# Nanobody design against a Meloidogyne incognita PfkB domain protein

The target is the carbohydrate kinase PfkB domain-containing protein of Meloidogyne incognita.

Target sequence (possibly a single domain): MNFEQHMYGRPKVVCIGSAIVDIEVLSTEETKESKKGEISYFPAEIKQRAGGVARNHAEALARLGIDVDLISAFGIDLNGDPDIGATFLFKKWEGLENLDFSHSLFTKECSTATSVSIESKKGLQQGFINVEVLLNKIDY

Starting nanobody, numbered sequentially along the chain: QVQLVESGGGLVQPGRSLRLSCAASGYIISVYRMAWYRQAPGKQRELVASINLDGETNYADSVKGRFTISRDNGKNTVYLQMNSLKPEDTAVYYCNVKQGNYWGQGTQVTVSS

Predicted starting complex, target first:
Amino acid sequence: MNFEQHMYGRPKVVCIGSAIVDIEVLSTEETKESKKGEISYFPAEIKQRAGGVARNHAEALARLGIDVDLISAFGIDLNGDPDIGATFLFKKWEGLENLDFSHSLFTKECSTATSVSIESKKGLQQGFINVEVLLNKIDY
Amino acid sequence: QVQLVESGGGLVQPGRSLRLSCAASGYIISVYRMAWYRQAPGKQRELVASINLDGETNYADSVKGRFTISRDNGKNTVYLQMNSLKPEDTAVYYCNVKQGNYWGQGTQVTVSS
């Protein structure tokens, strides 16, 4: 095997970073003040989307036909199975054979990264995010 | 498109061995729990063996010590090594991805003198 064969045999892009489940809450009505200690319920559109900068780039490149490794982090449950967040993200990649995310970190210590954003007629009001699985688990 | 294709079944005499293979496409098997099930005529499908993401295995009591589940992540393939086969092992064997509930078409194993 010569140097040129080794260098050109399998070009691959590596994307390193975040893969996140984004939960978007879009209230369809004005919210009302609740009494202290009570829960008020308001109708809303609630959407789950696959997110994360590295995930978005890796998926886009893979769908263009480029071989891609995604190095991210995912949670697994006590049975050693992907958690609900990971399962949602993996479902988006079924059939996409040139995207390889299997070399990512899989851990029981935290859940797959998730964000929740809450928006009303007044615009974005709050965002909540848990990216613990990404912190201190992936060296950049 | 997701596909699971089983192979390696056949007719064998009691006490012999077979190795089943399940080739997967559209799925990365190393990130899922993979399983072998079997179904004998007139019976319900039963779990034979499974392997999780961490490589931990589980077996039905009736096959423990005789059957071994394994995988080759480079070939995206799951195996079932079946030793010391008995007539009661006669069944159609199915490969399964637990998440997503995907199944192959099955491969017949017949253990008979």

All structures and binding outcomes here are computational predictions, and none comes from an assay.

1. S30N replaces binder Ser30 in CDR1, which only grazes target Ser102. Should it be adopted, the target is predicted to be held more weakly, so the starting nanobody remains the parent sequence. Asn30 rests against Ser102 and some packing appears elsewhere, but binder Gly26 and Tyr27 lose hydrogen bonds to target Glu94, Gly95 and Glu97. The larger side chain may shift the loop away from these partners.

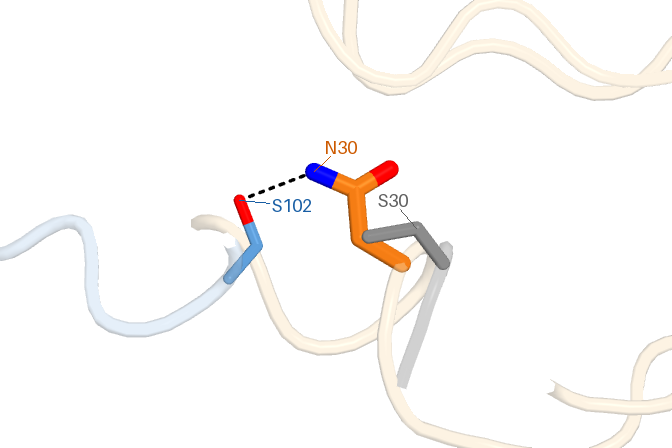
S30N beside target Ser102, with the old side chain in gray, the new one in orange and the target in blue. Dashes in these pictures mark polar contacts in a single prediction; the discussion ignores those that don't recur across predictions.

2. Q99W changes binder Gln99 in CDR3, which lies against target Pro82 and hydrogen-bonds to its backbone and to target Thr87. With it introduced, predicted affinity falls sharply, and Gln99 stays. The variant cannot be placed reliably on the target. A bulky, rigid indole probably cannot reproduce the hydrogen bonds of a flexible amide.

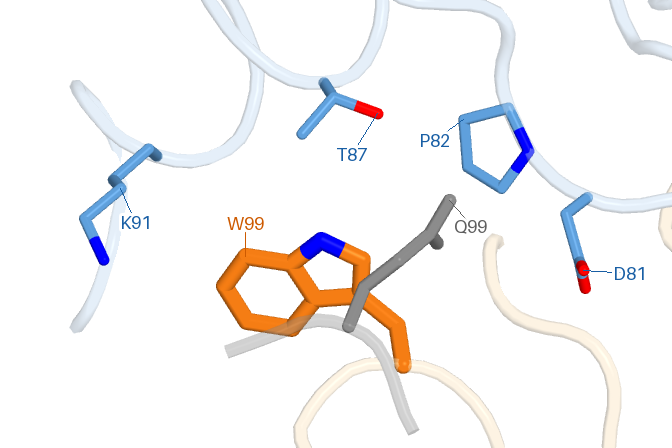
Q99W with target Asp81, Pro82, Thr87 and Lys91.

3. V31Y enlarges binder Val31 in CDR1, which sits among target Phe90, Phe101, Ser102 and Phe106. In this variant, modelled binding is far weaker than in the parent sequence, and the mutation is dropped. No dependable complex emerges. Valine likely already fills this aromatic patch, leaving too little room for a tyrosine ring.

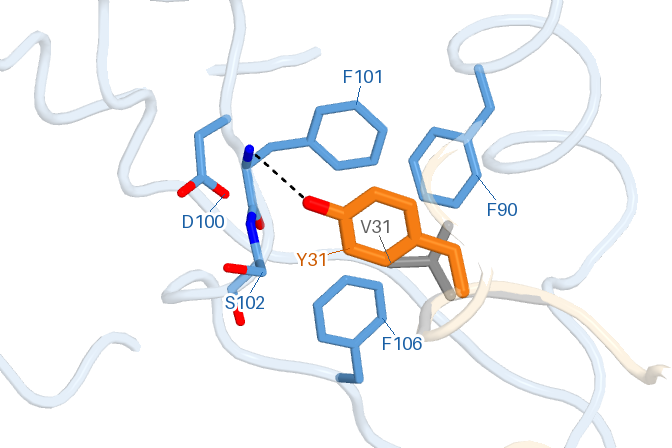
V31Y with target Phe90, Phe101, Ser102 and Phe106.

4. R33N replaces binder Arg33 in CDR1, which forms a salt bridge with target Asp81, lies against it and hydrogen-bonds to the backbone of target Asn79. If it goes ahead, the parent sequence is expected to be much the better binder, so Arg33 is retained. The variant's contacts are uncertain, but asparagine has neither the charge nor, presumably, the reach to serve this acidic loop.

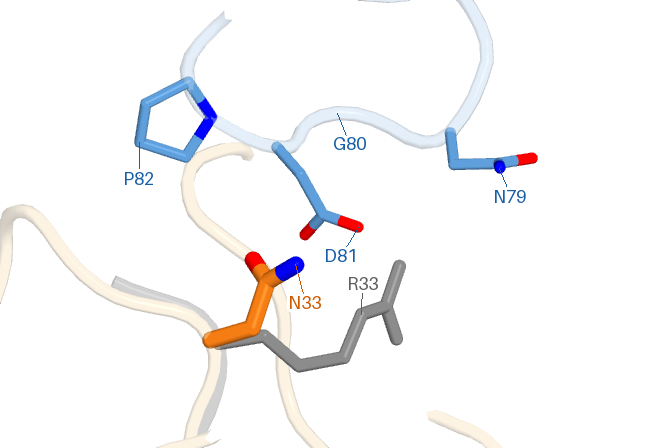
R33N, overlaid on the parent's pose, with target Asn79, Gly80, Asp81 and Pro82.

5. Y32M alters binder Tyr32 in CDR1, which leans on target Phe90. Should it be adopted, the target is predicted to be held about equally tightly, and the parent sequence stands. Met32 touches both Phe90 and target Phe101, while binder Tyr27 and Leu53 lose hydrogen bonds to target Glu94 and Gly80, respectively. The added hydrophobic contact may roughly offset those losses.

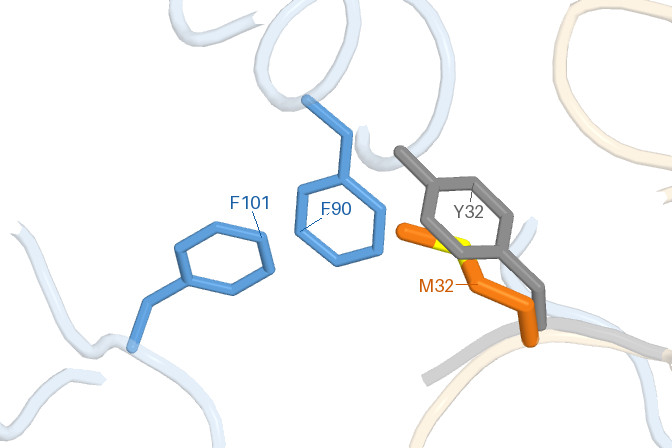
Y32M with target Phe90 and Phe101.

6. N52G removes the side chain of binder Asn52 in CDR2, which hydrogen-bonds to the backbone of target Asn79 and touches target Gly80. With it introduced, computed affinity drops steeply, and Asn52 stays. The binding arrangement becomes uncertain. Glycine has no amide side chain to offer the target backbone, and its flexibility may also loosen CDR2.

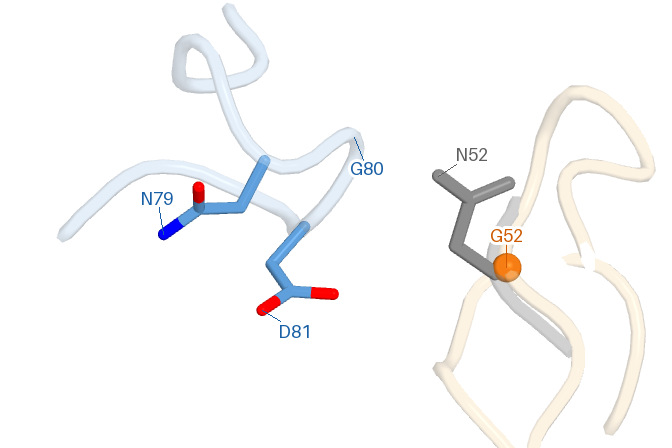
N52G with target Asn79, Gly80 and Asp81.

7. D54P replaces binder Asp54 in CDR2, which forms a salt bridge with target Lys108. In this variant, predicted binding is stronger, and it becomes the parent sequence. Pro54 settles against target Ile76 and Gly80, while binder Leu53 leaves Ile76 and binder Glu56 takes over the salt bridge. The likely gain is nonpolar contact, and perhaps a stiffer loop, with Lys108 still paired to an acid.

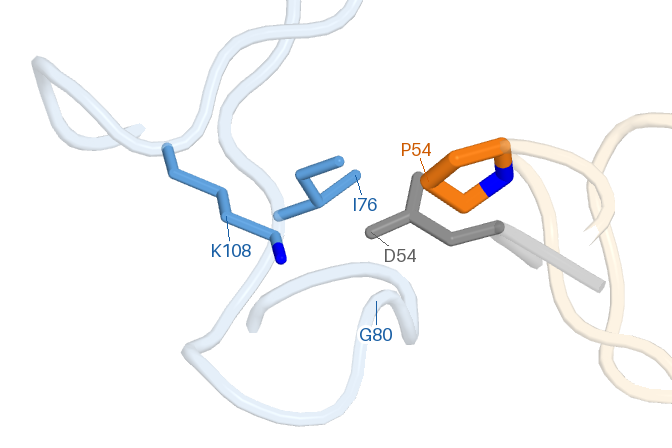
D54P with target Ile76, Gly80 and Lys108.

8. E56N changes binder Glu56 in CDR2, now the salt-bridge partner of target Lys108. If it goes ahead, the parent sequence is expected to be the better binder, so Glu56 is kept. Asn56 makes no lasting contact with the target. With binder Asp54 already gone, a shorter, neutral residue here probably leaves the lysine's charge unpaired.

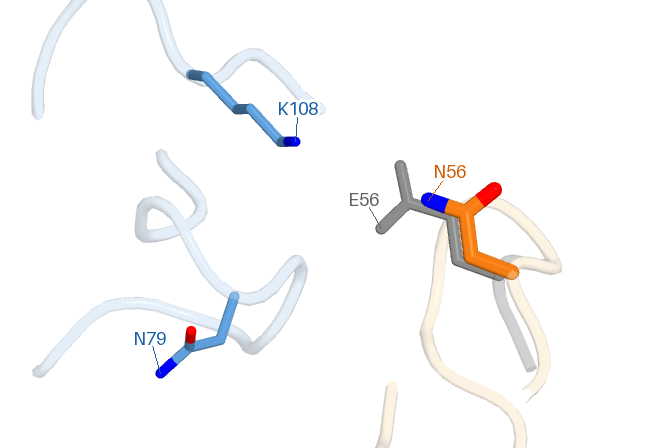
E56N with target Asn79 and Lys108.

9. S30G trims binder Ser30 in CDR1, which lightly brushes target Ser102. Should it be adopted, the modelled hold on the target weakens, and Ser30 stays. Gly30 has no consistent target contact, but so small a loss hardly explains the result. Since both a larger and a smaller residue fare worse, serine may help set the shape of the loop.

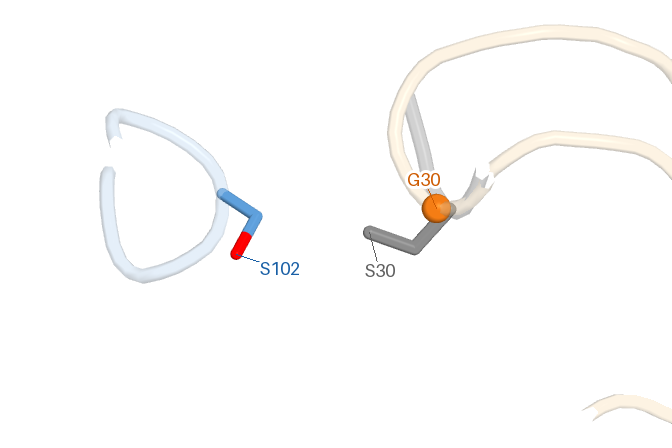
S30G with target Ser102.

10. V31T swaps a methyl for a hydroxyl in binder Val31, the CDR1 residue that meets target Phe90, Phe101, Ser102 and Phe106. With it introduced, predicted affinity falls a long way, and the mutation is discarded. There is no trustworthy bound structure to inspect. Threonine is close to valine in size, so the likely cost is burying a polar group among phenylalanine rings.

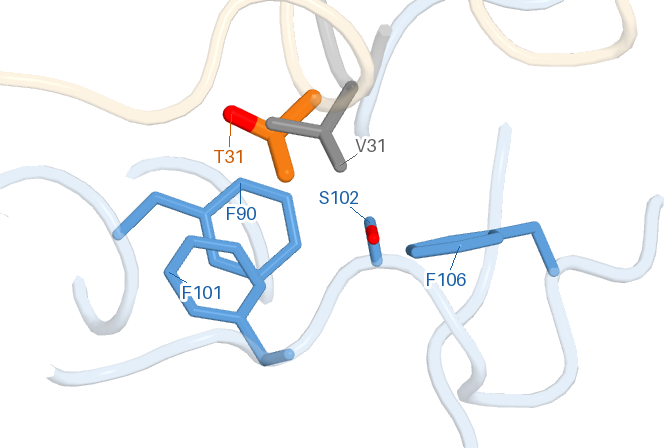
V31T with target Phe90, Phe101, Ser102 and Phe106.

11. L53V shortens binder Leu53 in CDR2, which touches target Pro82 and Phe106 and shares a backbone hydrogen bond with target Gly80. In this variant, computed binding is stronger than in the parent sequence, and L53V is carried forward alongside D54P. Val53 keeps those contacts and adds target Ile76. Its side chain branches at the beta carbon, next to the backbone, which may fit this hydrophobic surface better beside binder Pro54.

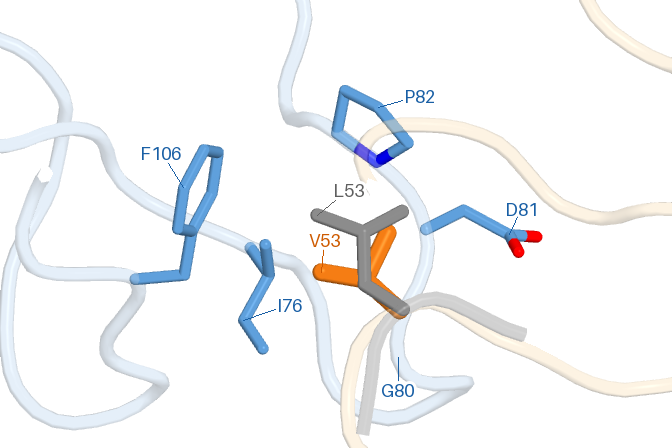
L53V with target Ile76, Gly80, Pro82 and Phe106.

12. N52P replaces binder Asn52 in CDR2, which still touches target Gly80 and hydrogen-bonds to the backbone of target Asn79. If it goes ahead, the parent sequence is predicted to be by far the better binder, so Asn52 remains. The variant finds no convincing placement. Both flexible glycine and rigid proline do poorly here, which suggests that the amide matters, although either could also distort the loop.

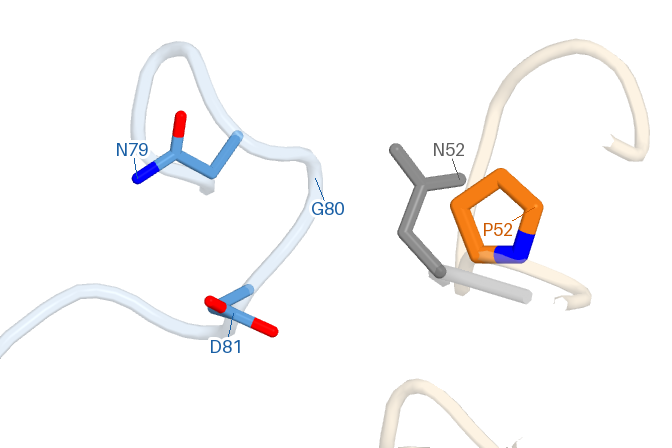
N52P with target Asn79, Gly80 and Asp81.

13. I28Q changes binder Ile28 in CDR1, which rests on target Asp100 and Phe101. Should it be adopted, the target is expected to be held about as tightly, and the parent sequence is unchanged. Gln28 keeps that packing and adds hydrogen bonds to the target backbone at Leu99, Phe101 and Ser102. These may only repay the cost of stripping water from the polar groups.

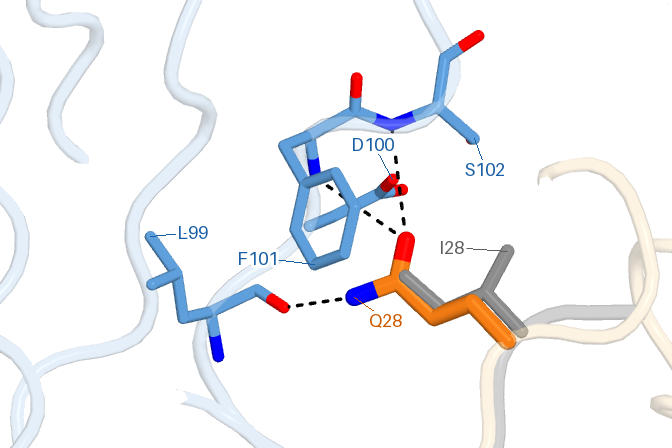
I28Q with target Leu99, Asp100, Phe101 and Ser102.

14. N58K puts a positive charge in place of binder Asn58 in CDR2, which has no persistent contact with the target. With it introduced, modelled affinity holds roughly steady, and the mutation is not taken up. Lys58 does not engage the target either, so the position probably lies outside the interface.

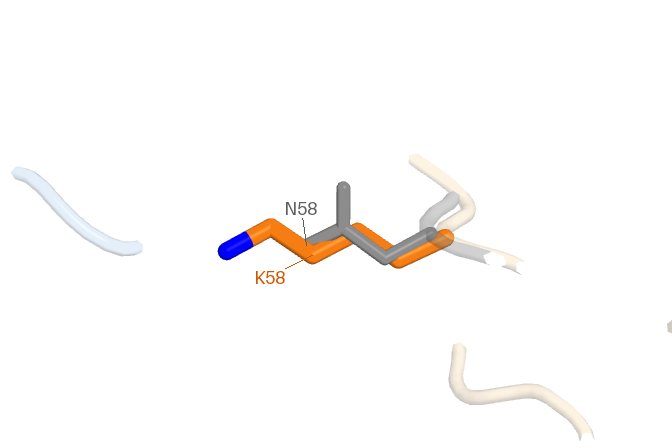
N58K, with no target residue near enough to draw.

15. V53I lengthens binder Val53 in CDR2, which contacts target Ile76, Pro82 and Phe106 and bonds backbone to backbone with target Gly80. In this variant, predicted binding is about as strong as in the parent sequence, and Val53 stays. Ile53 trades Ile76 for target Asp81 and keeps the rest. The Ile76 contact alone therefore seems unlikely to explain valine's advantage over leucine; the beta branching shared by valine and isoleucine is a better candidate.

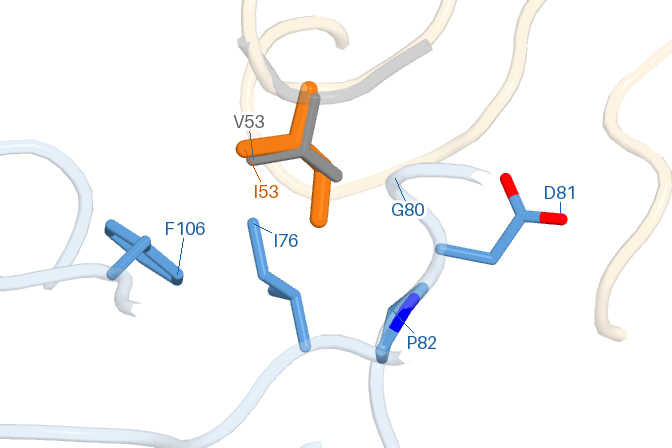
V53I with target Ile76, Gly80, Asp81, Pro82 and Phe106.

16. G26Q adds a side chain to binder Gly26 in CDR1, whose backbone hydrogen-bonds to that of target Gly95. If it goes ahead, the parent sequence is predicted to be outperformed as a binder, so the mutation is kept. Gln26 hydrogen-bonds to the target backbone at Trp93 and Gly95 and lies along Gly95, Leu96 and Glu97. Binder Tyr27 moves from target Glu94 to Asp100, and binder Gln99 regains a hydrogen bond to target Pro82. The broader grip on the target loop probably outweighs the packing lost by binder Val2 and Ile28.

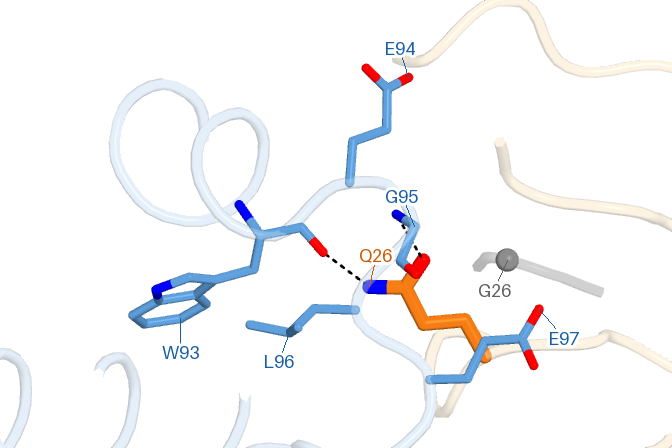
G26Q with target Trp93, Glu94, Gly95, Leu96 and Glu97.

The best design overall is G26Q+L53V+D54P, predicted to bind far better than the starting nanobody and with a confidently modelled interface.

Final sequence: QVQLVESGGGLVQPGRSLRLSCAASQYIISVYRMAWYRQAPGKQRELVASINVPGETNYADSVKGRFTISRDNGKNTVYLQMNSLKPEDTAVYYCNVKQGNYWGQGTQVTVSS

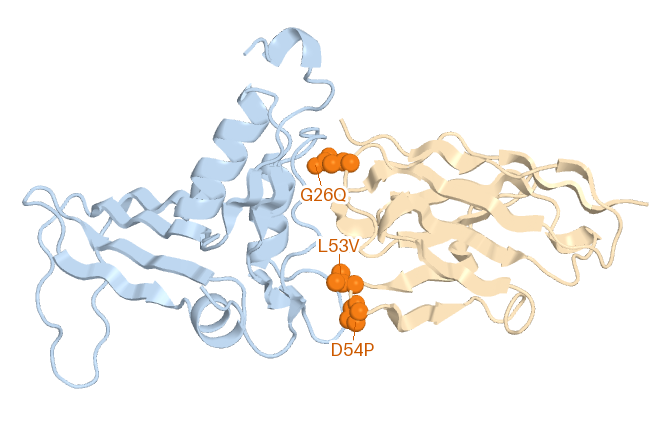
The final complex, with the target in pale blue, the binder in pale orange and the side chains changed from the start as orange spheres.

Against this target, the predictions favor compact hydrophobic side chains flanked by polar groups that reach the target backbone. The patch formed by target Phe90, Phe101 and Phe106 prefers a small, nonpolar valine at binder position 31, with tyrosine or methionine at 32. The surface around target Ile76 and Pro82 suits valine or isoleucine at binder position 53 and proline at 54.

The target loop from Asn79 to Pro82 favors the long, positive Arg33 and the amides Asn52 and Gln99 of the binder. Target Lys108 favors an acidic partner, here binder Glu56, and the target stretch from Trp93 to Glu97 suits glutamine at binder position 26. Binder Tyr102 hydrogen-bonds to target Glu94, though no variant tests its importance.

The predictions argue against bulk or polarity at binder position 31, asparagine at 33 or 56, glycine or proline at 52, tryptophan at 99, and asparagine or glycine at 30. Glutamine at 28 and lysine at 58 are tolerated but bring no predicted gain.